Engineering a nanobody against RssB

The target is swarming motility regulation protein RssB from Pseudomonadota.

Target sequence: MASYWWTRRRASVALSQSEYRTLLALMQRRGRTVSREQLEHDVYGASVALESNTVAVYVHQLRRKLGDDLIETVHGYGYRIGQEGA

Starting nanobody, numbered sequentially along the chain: QVQLVESGGGLVQAGGSLRLSCGASGTTFSILLMGWYRQASGKQRELVASITDYGGTRYADSVKGRFTISRDNAKNTVYLQMNSLKPEDTAVYYCKALYLKPNVVEIYWGQGTQVTVSS

Co-folded model of the target and the binder:
Amino acid sequence: MASYWWTRRRASVALSQSEYRTLLALMQRRGRTVSREQLEHDVYGASVALESNTVAVYVHQLRRKLGDDLIETVHGYGYRIGQEGA
Amino acid sequence: QVQLVESGGGLVQAGGSLRLSCGASGTTFSILLMGWYRQASGKQRELVASITDYGGTRYADSVKGRFTISRDNAKNTVYLQMNSLKPEDTAVYYCKALYLKPNVVEIYWGQGTQVTVSS
Repeated sequence: MASYWWTRRRASVALSQSEYRTLLALMQRRGRTVSREQLEHDVYGASVALESNTVAVYVHQLRRKLGDDLIETVHGYGYRIGQEGA
Repeated sequence: QVQLVESGGGLVQAGGSLRLSCGASGTTFSILLMGWYRQASGKQRELVASITDYGGTRYADSVKGRFTISRDNAKNTVYLQMNSLKPEDTAVYYCKALYLKPNVVEIYWGQGTQVTVSS
């Protein structure tokens, strides 16, 4: 958790490109579960076969930076922003 | 300029209810998430409830079934209905909002509103 974001009334929190692309992929599919494979394609594109790092790392970093309340893990399926079925 | 203004705090007896409001002034554009955190004296700030712009909600286990978060997108305002209040709910309650910009998330906090629950 980035400690300084909660001690200020306003903060700008920088995201790496992979973190940003991960967040965008989830945002574009608000309310729907996005599979790990779909996230990998959104983040790495054509380089997905060369990257062994899971998008779980980027989800972890996003949770550390933004709080635990934005991204949900849908166990066995993937990740989601928002409530399913809405 | 975005500012968050909380209201609705106060003193209430155990078992009572309060409704908190948080308005985001000066903008109607994409707030990813609004929510409520609380901080009791001597403790870390903790999530109480949050709601996304799509209406997805999340609650701390300690408040499930008693608190309800809702959002009025036209007013850019989030509400926390707090029922069956307990002395353990005593804290300063802070509103939070997240905006997404290219490669940056902006995080806004309100100044806080005190909730005190007497036995």

All structures and outcomes here are a model's predictions, not laboratory measurements.

1. Replacing proline 102 with leucine and isoleucine 107 with valine sharply reduces predicted affinity. Pro102 only grazes target Tyr20, whereas Ile107 hydrogen-bonds backbone to backbone with target Ala11 and rests on Val13. The variant has no reliable pose. A floppier CDR3 loop or thinner packing could be responsible.

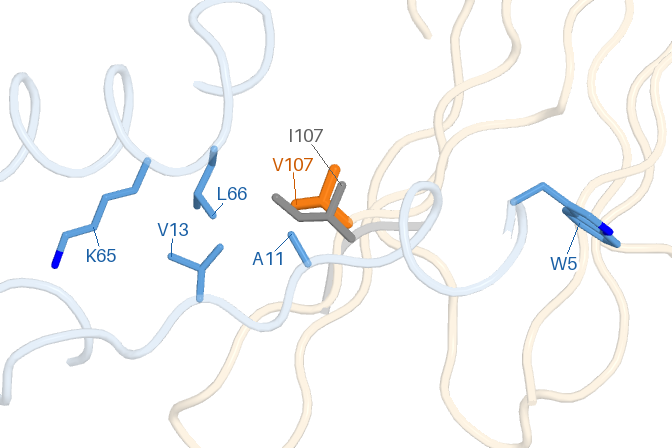
Isoleucine 107 to valine near target Ala11 and Val13, with the old side chain gray, the new one orange and target residues blue. Each close-up shows one of several predicted models, with close polar atoms joined by dashes; the text goes by what most predictions agree on, which may be fewer bonds.

2. For arginine 58 to glutamate, binding probably deteriorates. Arg58 in CDR2 hydrogen-bonds to the backbone of target Asp68 and lies against Asp69 and Glu72. Glutamate hardly reaches the surface, plausibly because this acidic patch repels it. The starting nanobody remains the working design.

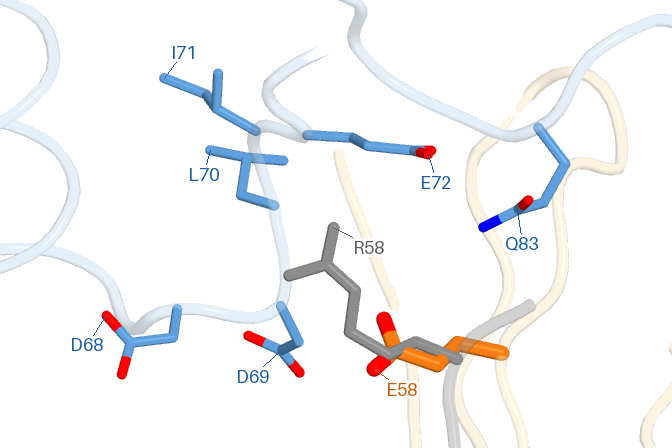
Arginine 58 to glutamate near target Asp68, Asp69 and Glu72.

3. Asparagine 103 to leucine yields a binder predicted to grip more firmly. This CDR3 position keeps its backbone bond to target Leu15 and its contact with Tyr20, while trading a hydrogen bond to Gln17 for packing. A nonpolar side chain apparently suits this helical surface. Leu103 joins the working design.

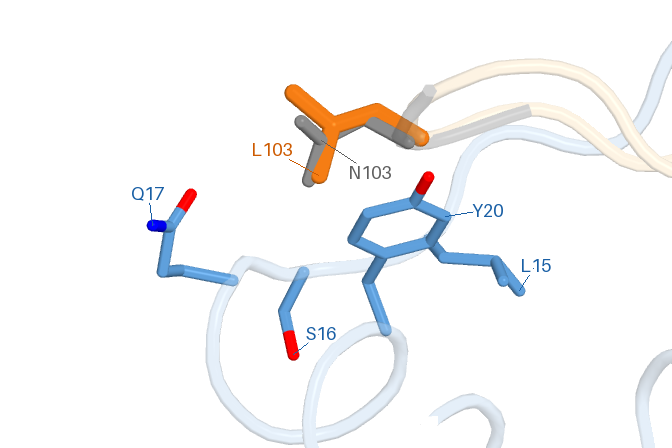
Asparagine 103 to leucine near target Leu15, Gln17 and Tyr20.

4. With serine 30 to glycine, tyrosine 54 to phenylalanine and glutamate 106 to aspartate, modelled binding improves. Position 30 makes no steady contact either way. Tyr54 leans on target Arg30, while Phe54, lacking the hydroxyl, also settles against Gly31, Ile81 and Gly82. Asp106 gives up a salt bridge to target Arg10 but hydrogen-bonds to Ser12. Credit cannot be divided, and all three are kept.

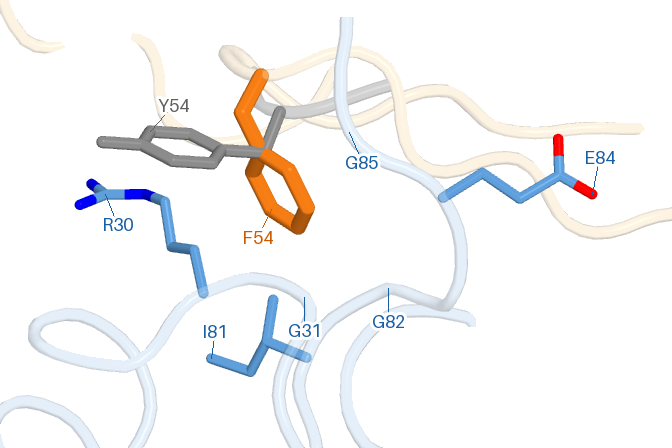
Tyrosine 54 to phenylalanine near target Arg30, Gly31, Ile81 and Gly82.

5. The tyrosine 108 to glycine variant loses a great deal of predicted strength against the working design. Tyr108 lies against target Arg10, and without it no dependable pose emerges. Glycine removes the ring and probably also loosens the binder strand that pairs with the target. Tyr108 stays.

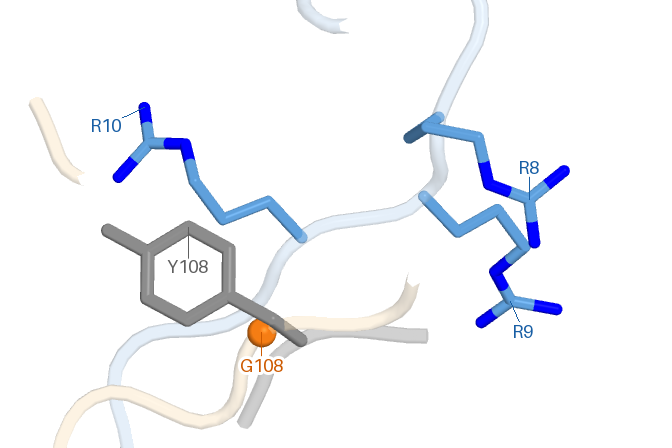
Tyrosine 108 to glycine near target Arg9 and Arg10.

6. With leucine 32 to isoleucine, phenylalanine 54 to isoleucine and valine 104 to leucine, the computed grip is about the same. Ile32 retains target Met27 and Leu70, Ile54 keeps only Arg30, and Leu104 sits more fully on Ser12. Gains and losses may cancel, and none of these replacements is adopted.

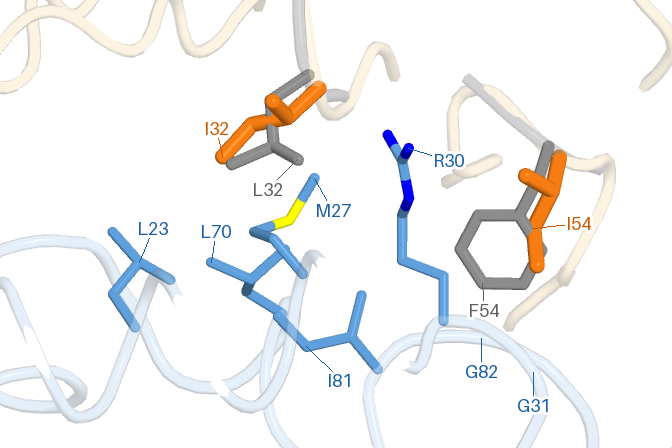
Phenylalanine 54 and leucine 32, each to isoleucine, near target Met27, Arg30 and Leu70.

7. Changing aspartate 53 to glutamine and valine 105 to phenylalanine greatly reduces predicted affinity. Asp53 forms a salt bridge with target Arg30, while Val105 pairs with the backbone of target Val13 and nestles against Leu66. No convincing pose remains. Lost charge, an oversized ring or both could explain this.

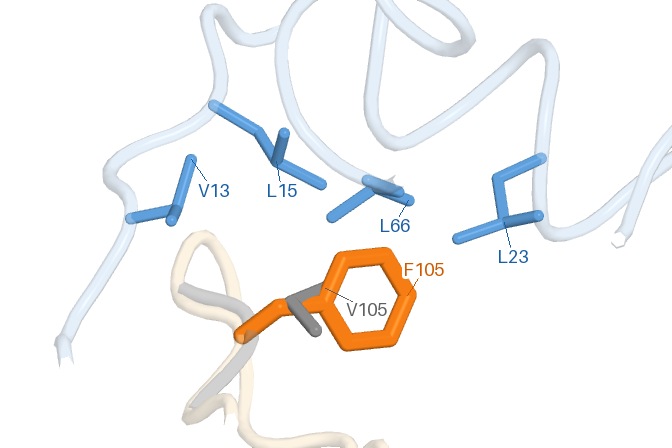
Valine 105 to phenylalanine near target Val13, Leu15 and Leu66.

8. For phenylalanine 54 to tyrosine, glycine 56 to serine and leucine 103 to glycine, binding probably deteriorates severely. Tyr54 retreats to target Arg30 alone, and Gly103 keeps the backbone bond to target Leu15 but cannot cover Tyr20. Ser56 adds contact with target Gly82 and a hydrogen bond to the Gln83 backbone, seemingly too little compensation.

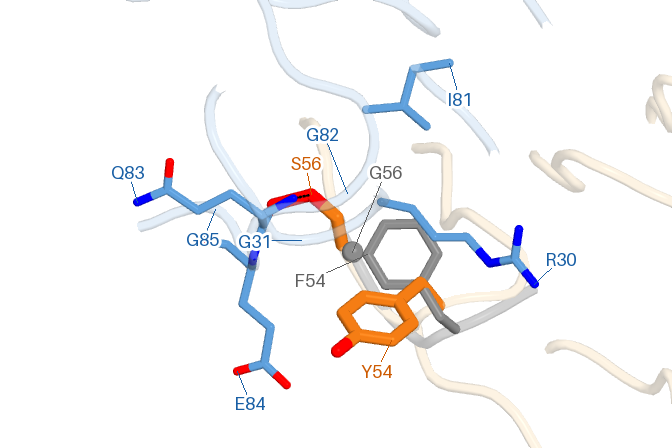
Phenylalanine 54 to tyrosine and glycine 56 to serine near target Arg30, Gly82 and Gln83.

9. Leucine 32 to valine with tyrosine 108 to tryptophan yields a binder expected to grip less firmly. Trp108 still lies on target Arg10. The shorter Val32 in CDR1 holds target Met27 but loses Leu70, and the binder's Leu33 slips off Asp69 and Leu70. Poorer CDR1 packing may contribute, though neither replacement is tested alone.

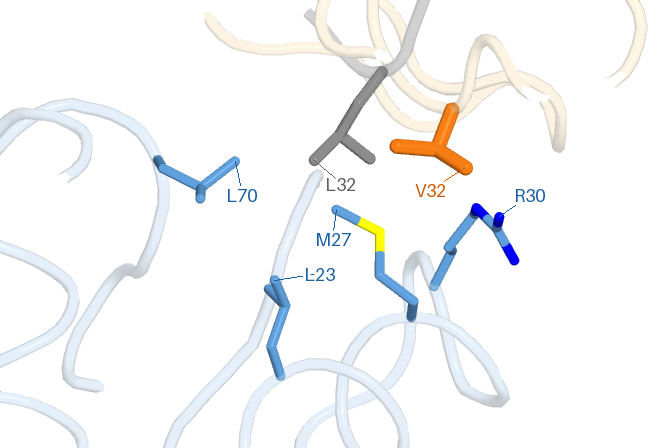
Leucine 32 to valine near target Met27 and Leu70.

10. With leucine 32 to tryptophan, phenylalanine 54 to tyrosine and isoleucine 107 to tryptophan, modelled binding worsens drastically. Trp32 merely brushes target Met27 and leaves Leu70, and Tyr54 again touches only Arg30. Trp107 preserves the backbone bond to target Ala11 but packs against Trp5 and Ala11 instead of Val13. The large rings may fit poorly where aliphatic side chains sat.

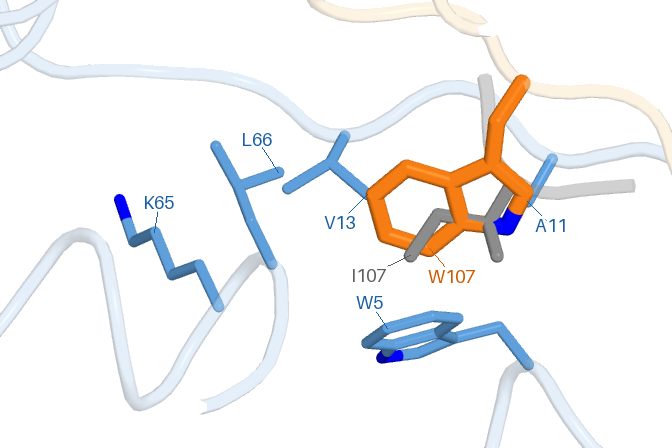
Isoleucine 107 to tryptophan near target Trp5, Ala11 and Val13.

11. Lysine 96 to tyrosine plus valine 105 to tyrosine loses much of the working design's predicted strength. Lys96 bonds to the backbone of target Leu66 and forms a salt bridge with Asp69, which tyrosine cannot do. As before with an aromatic at 105, no credible pose appears, although the lost charge could also be responsible.

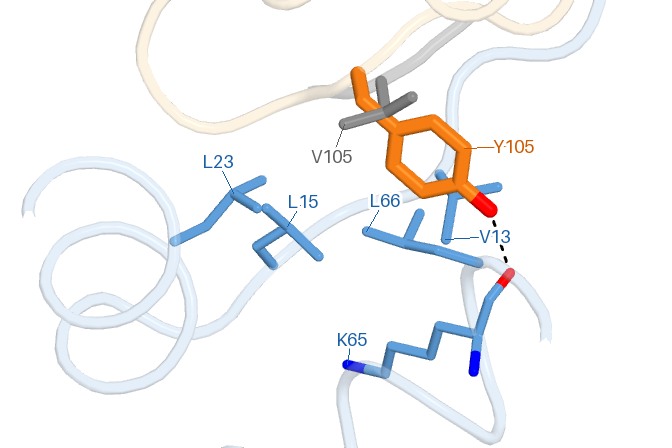
Valine 105 to tyrosine near target Val13, Leu15 and Leu66.

12. With leucine 33 to glutamine and threonine 52 to phenylalanine, the predicted grip is tighter than before. Leu33 rests on target Asp69 and Leu70, whereas Gln33 hydrogen-bonds to Asp69, a more natural pairing for a carboxylate. Thr52 scarcely reaches target Ile81, while Phe52 covers Leu70, Ile81 and Gly82. Either could help, and both enter the working design.

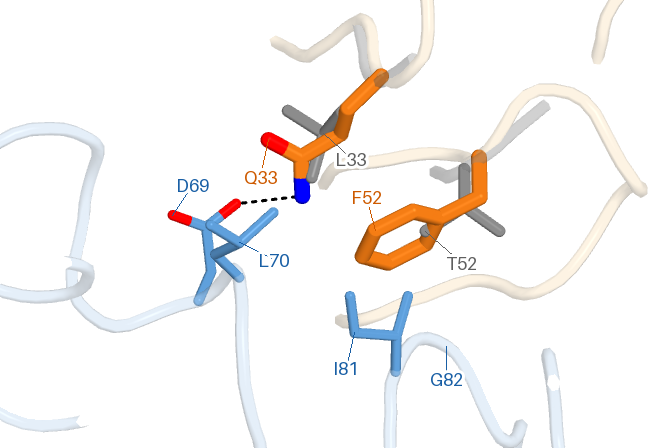
Threonine 52 to phenylalanine and leucine 33 to glutamine near target Asp69, Leu70 and Ile81.

13. Replacing leucine 98 with lysine and valine 105 with isoleucine strongly reduces predicted affinity. Unlike the loosely touching Leu98, Lys98 forms a salt bridge with target Asp69 and bonds to the Leu66 backbone, which the binder's Lys96 releases. Ile105 keeps valine's contacts and adds target Leu23. These contacts do not explain the drop, though competing lysines or crowding might.

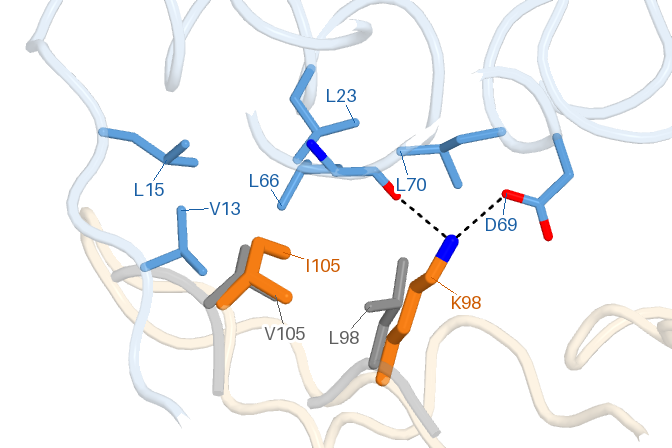
Valine 105 to isoleucine and leucine 98 to lysine near target Leu23, Leu66 and Asp69.

14. For aspartate 53 to glutamate, binding probably weakens. The charge is unchanged, yet the salt bridge to target Arg30 disappears and Glu53 finds no steady partner. Side-chain length therefore seems to matter here, and Asp53 stays.

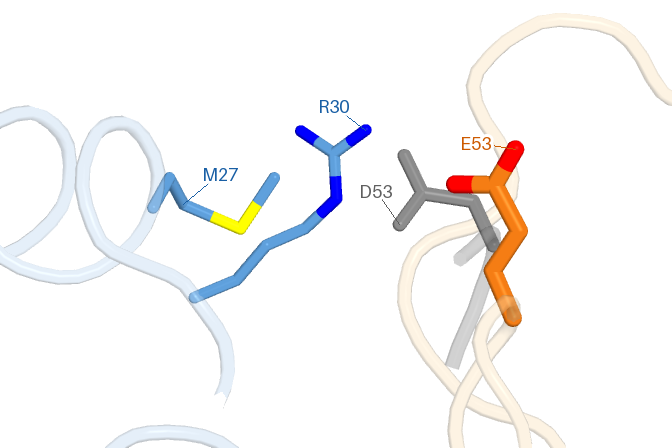
Aspartate 53 to glutamate near target Met27 and Arg30.

15. Lysine 101 to alanine, leucine 103 to asparagine and valine 105 to arginine yield a binder predicted to grip far less firmly. Ala101 removes a positive charge near target Arg10, but Asn103 undoes the earlier gain at Gln17 and Tyr20, and Arg105 brings bulk and charge to the nonpolar site by Leu66. With no trustworthy pose, the cause remains uncertain.

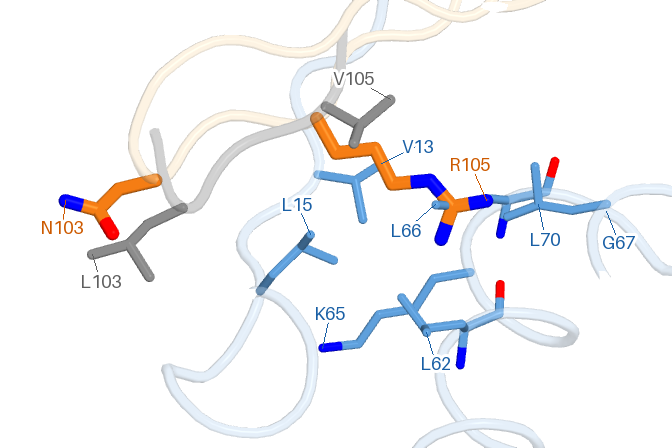
Leucine 103 to asparagine and valine 105 to arginine, overlaid on the earlier pose near target Val13, Leu15 and Leu66.

16. With phenylalanine 52 to valine, aspartate 53 to serine and glycine 56 to serine, computed binding worsens markedly. Val52 retains target Leu70 but loses Ile81 and Gly82, and Ser56 only skims Glu72. Ser53 forfeits the Arg30 salt bridge, a plausible contributor given the glutamate result.

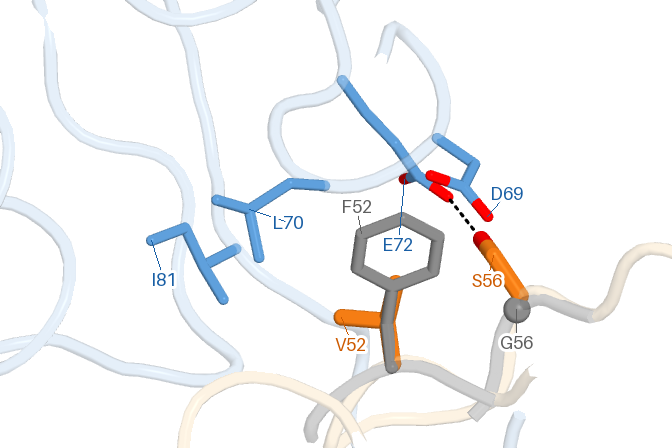
Phenylalanine 52 to valine and glycine 56 to serine near target Leu70, Glu72 and Ile81, with the old binder overlaid on the new pose.

17. Leucine 32 to isoleucine with phenylalanine 52 to valine gains predicted strength over the working design. Ile32 packs against target Met27, which Leu32 by now only brushes. Val52 largely withdraws from target Leu70, Ile81 and Gly82, but the binder's Gln33 reaches Leu70, Phe54 meets Gly31, and the Thr57 backbone bonds to Gln83. The smaller residue may let its neighbours settle closer, and it seems unlikely to explain the previous variant's drop alone. Both replacements are kept.

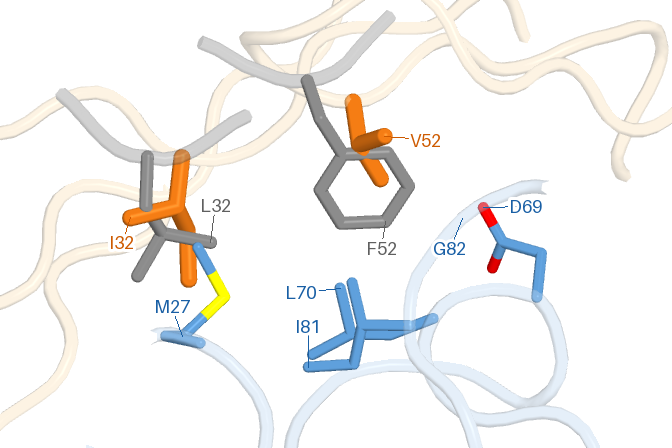
Phenylalanine 52 to valine and leucine 32 to isoleucine near target Met27, Leu70 and Ile81.

This variant is the best overall, predicted to bind far better than the start and in a confidently modelled pose. It carries Gly30, Ile32, Gln33, Val52, Phe54, Leu103 and Asp106.

Final sequence: QVQLVESGGGLVQAGGSLRLSCGASGTTFGIIQMGWYRQASGKQRELVASIVDFGGTRYADSVKGRFTISRDNAKNTVYLQMNSLKPEDTAVYYCKALYLKPLVVDIYWGQGTQVTVSS

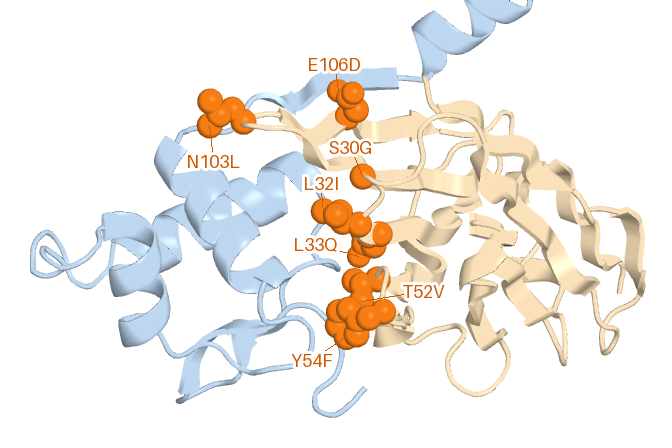
The final complex, with the target pale blue, the binder pale orange and side chains that differ from the start as orange spheres.

The predictions favor a binder that pairs with the target's edge, using the backbones of binder residues 103, 105, 107 and 109 against target Leu15, Val13, Ala11 and Arg9. Along this stretch they favor leucine at 103 over target Tyr20, compact aliphatics at 105 and 107, and tyrosine at 108 against target Arg10.

Around target Asp69, they favor hydrogen-bond donors: the binder's Gln33, Tyr37, Ser50 and Arg58, with Lys96 at the nearby Leu66 backbone. Target Arg30 is best served by aspartate at 53, with phenylalanine beside it at 54, and target Met27 by a medium aliphatic at 32. Position 52 needs no large ring.

The clearest things to avoid are glutamate at 53 or 58 and glycine at 108. Anything larger than valine at 105, tryptophan at 32 or 107, serine at 56 and lysine at 98 also look risky, although each appears only alongside other replacements.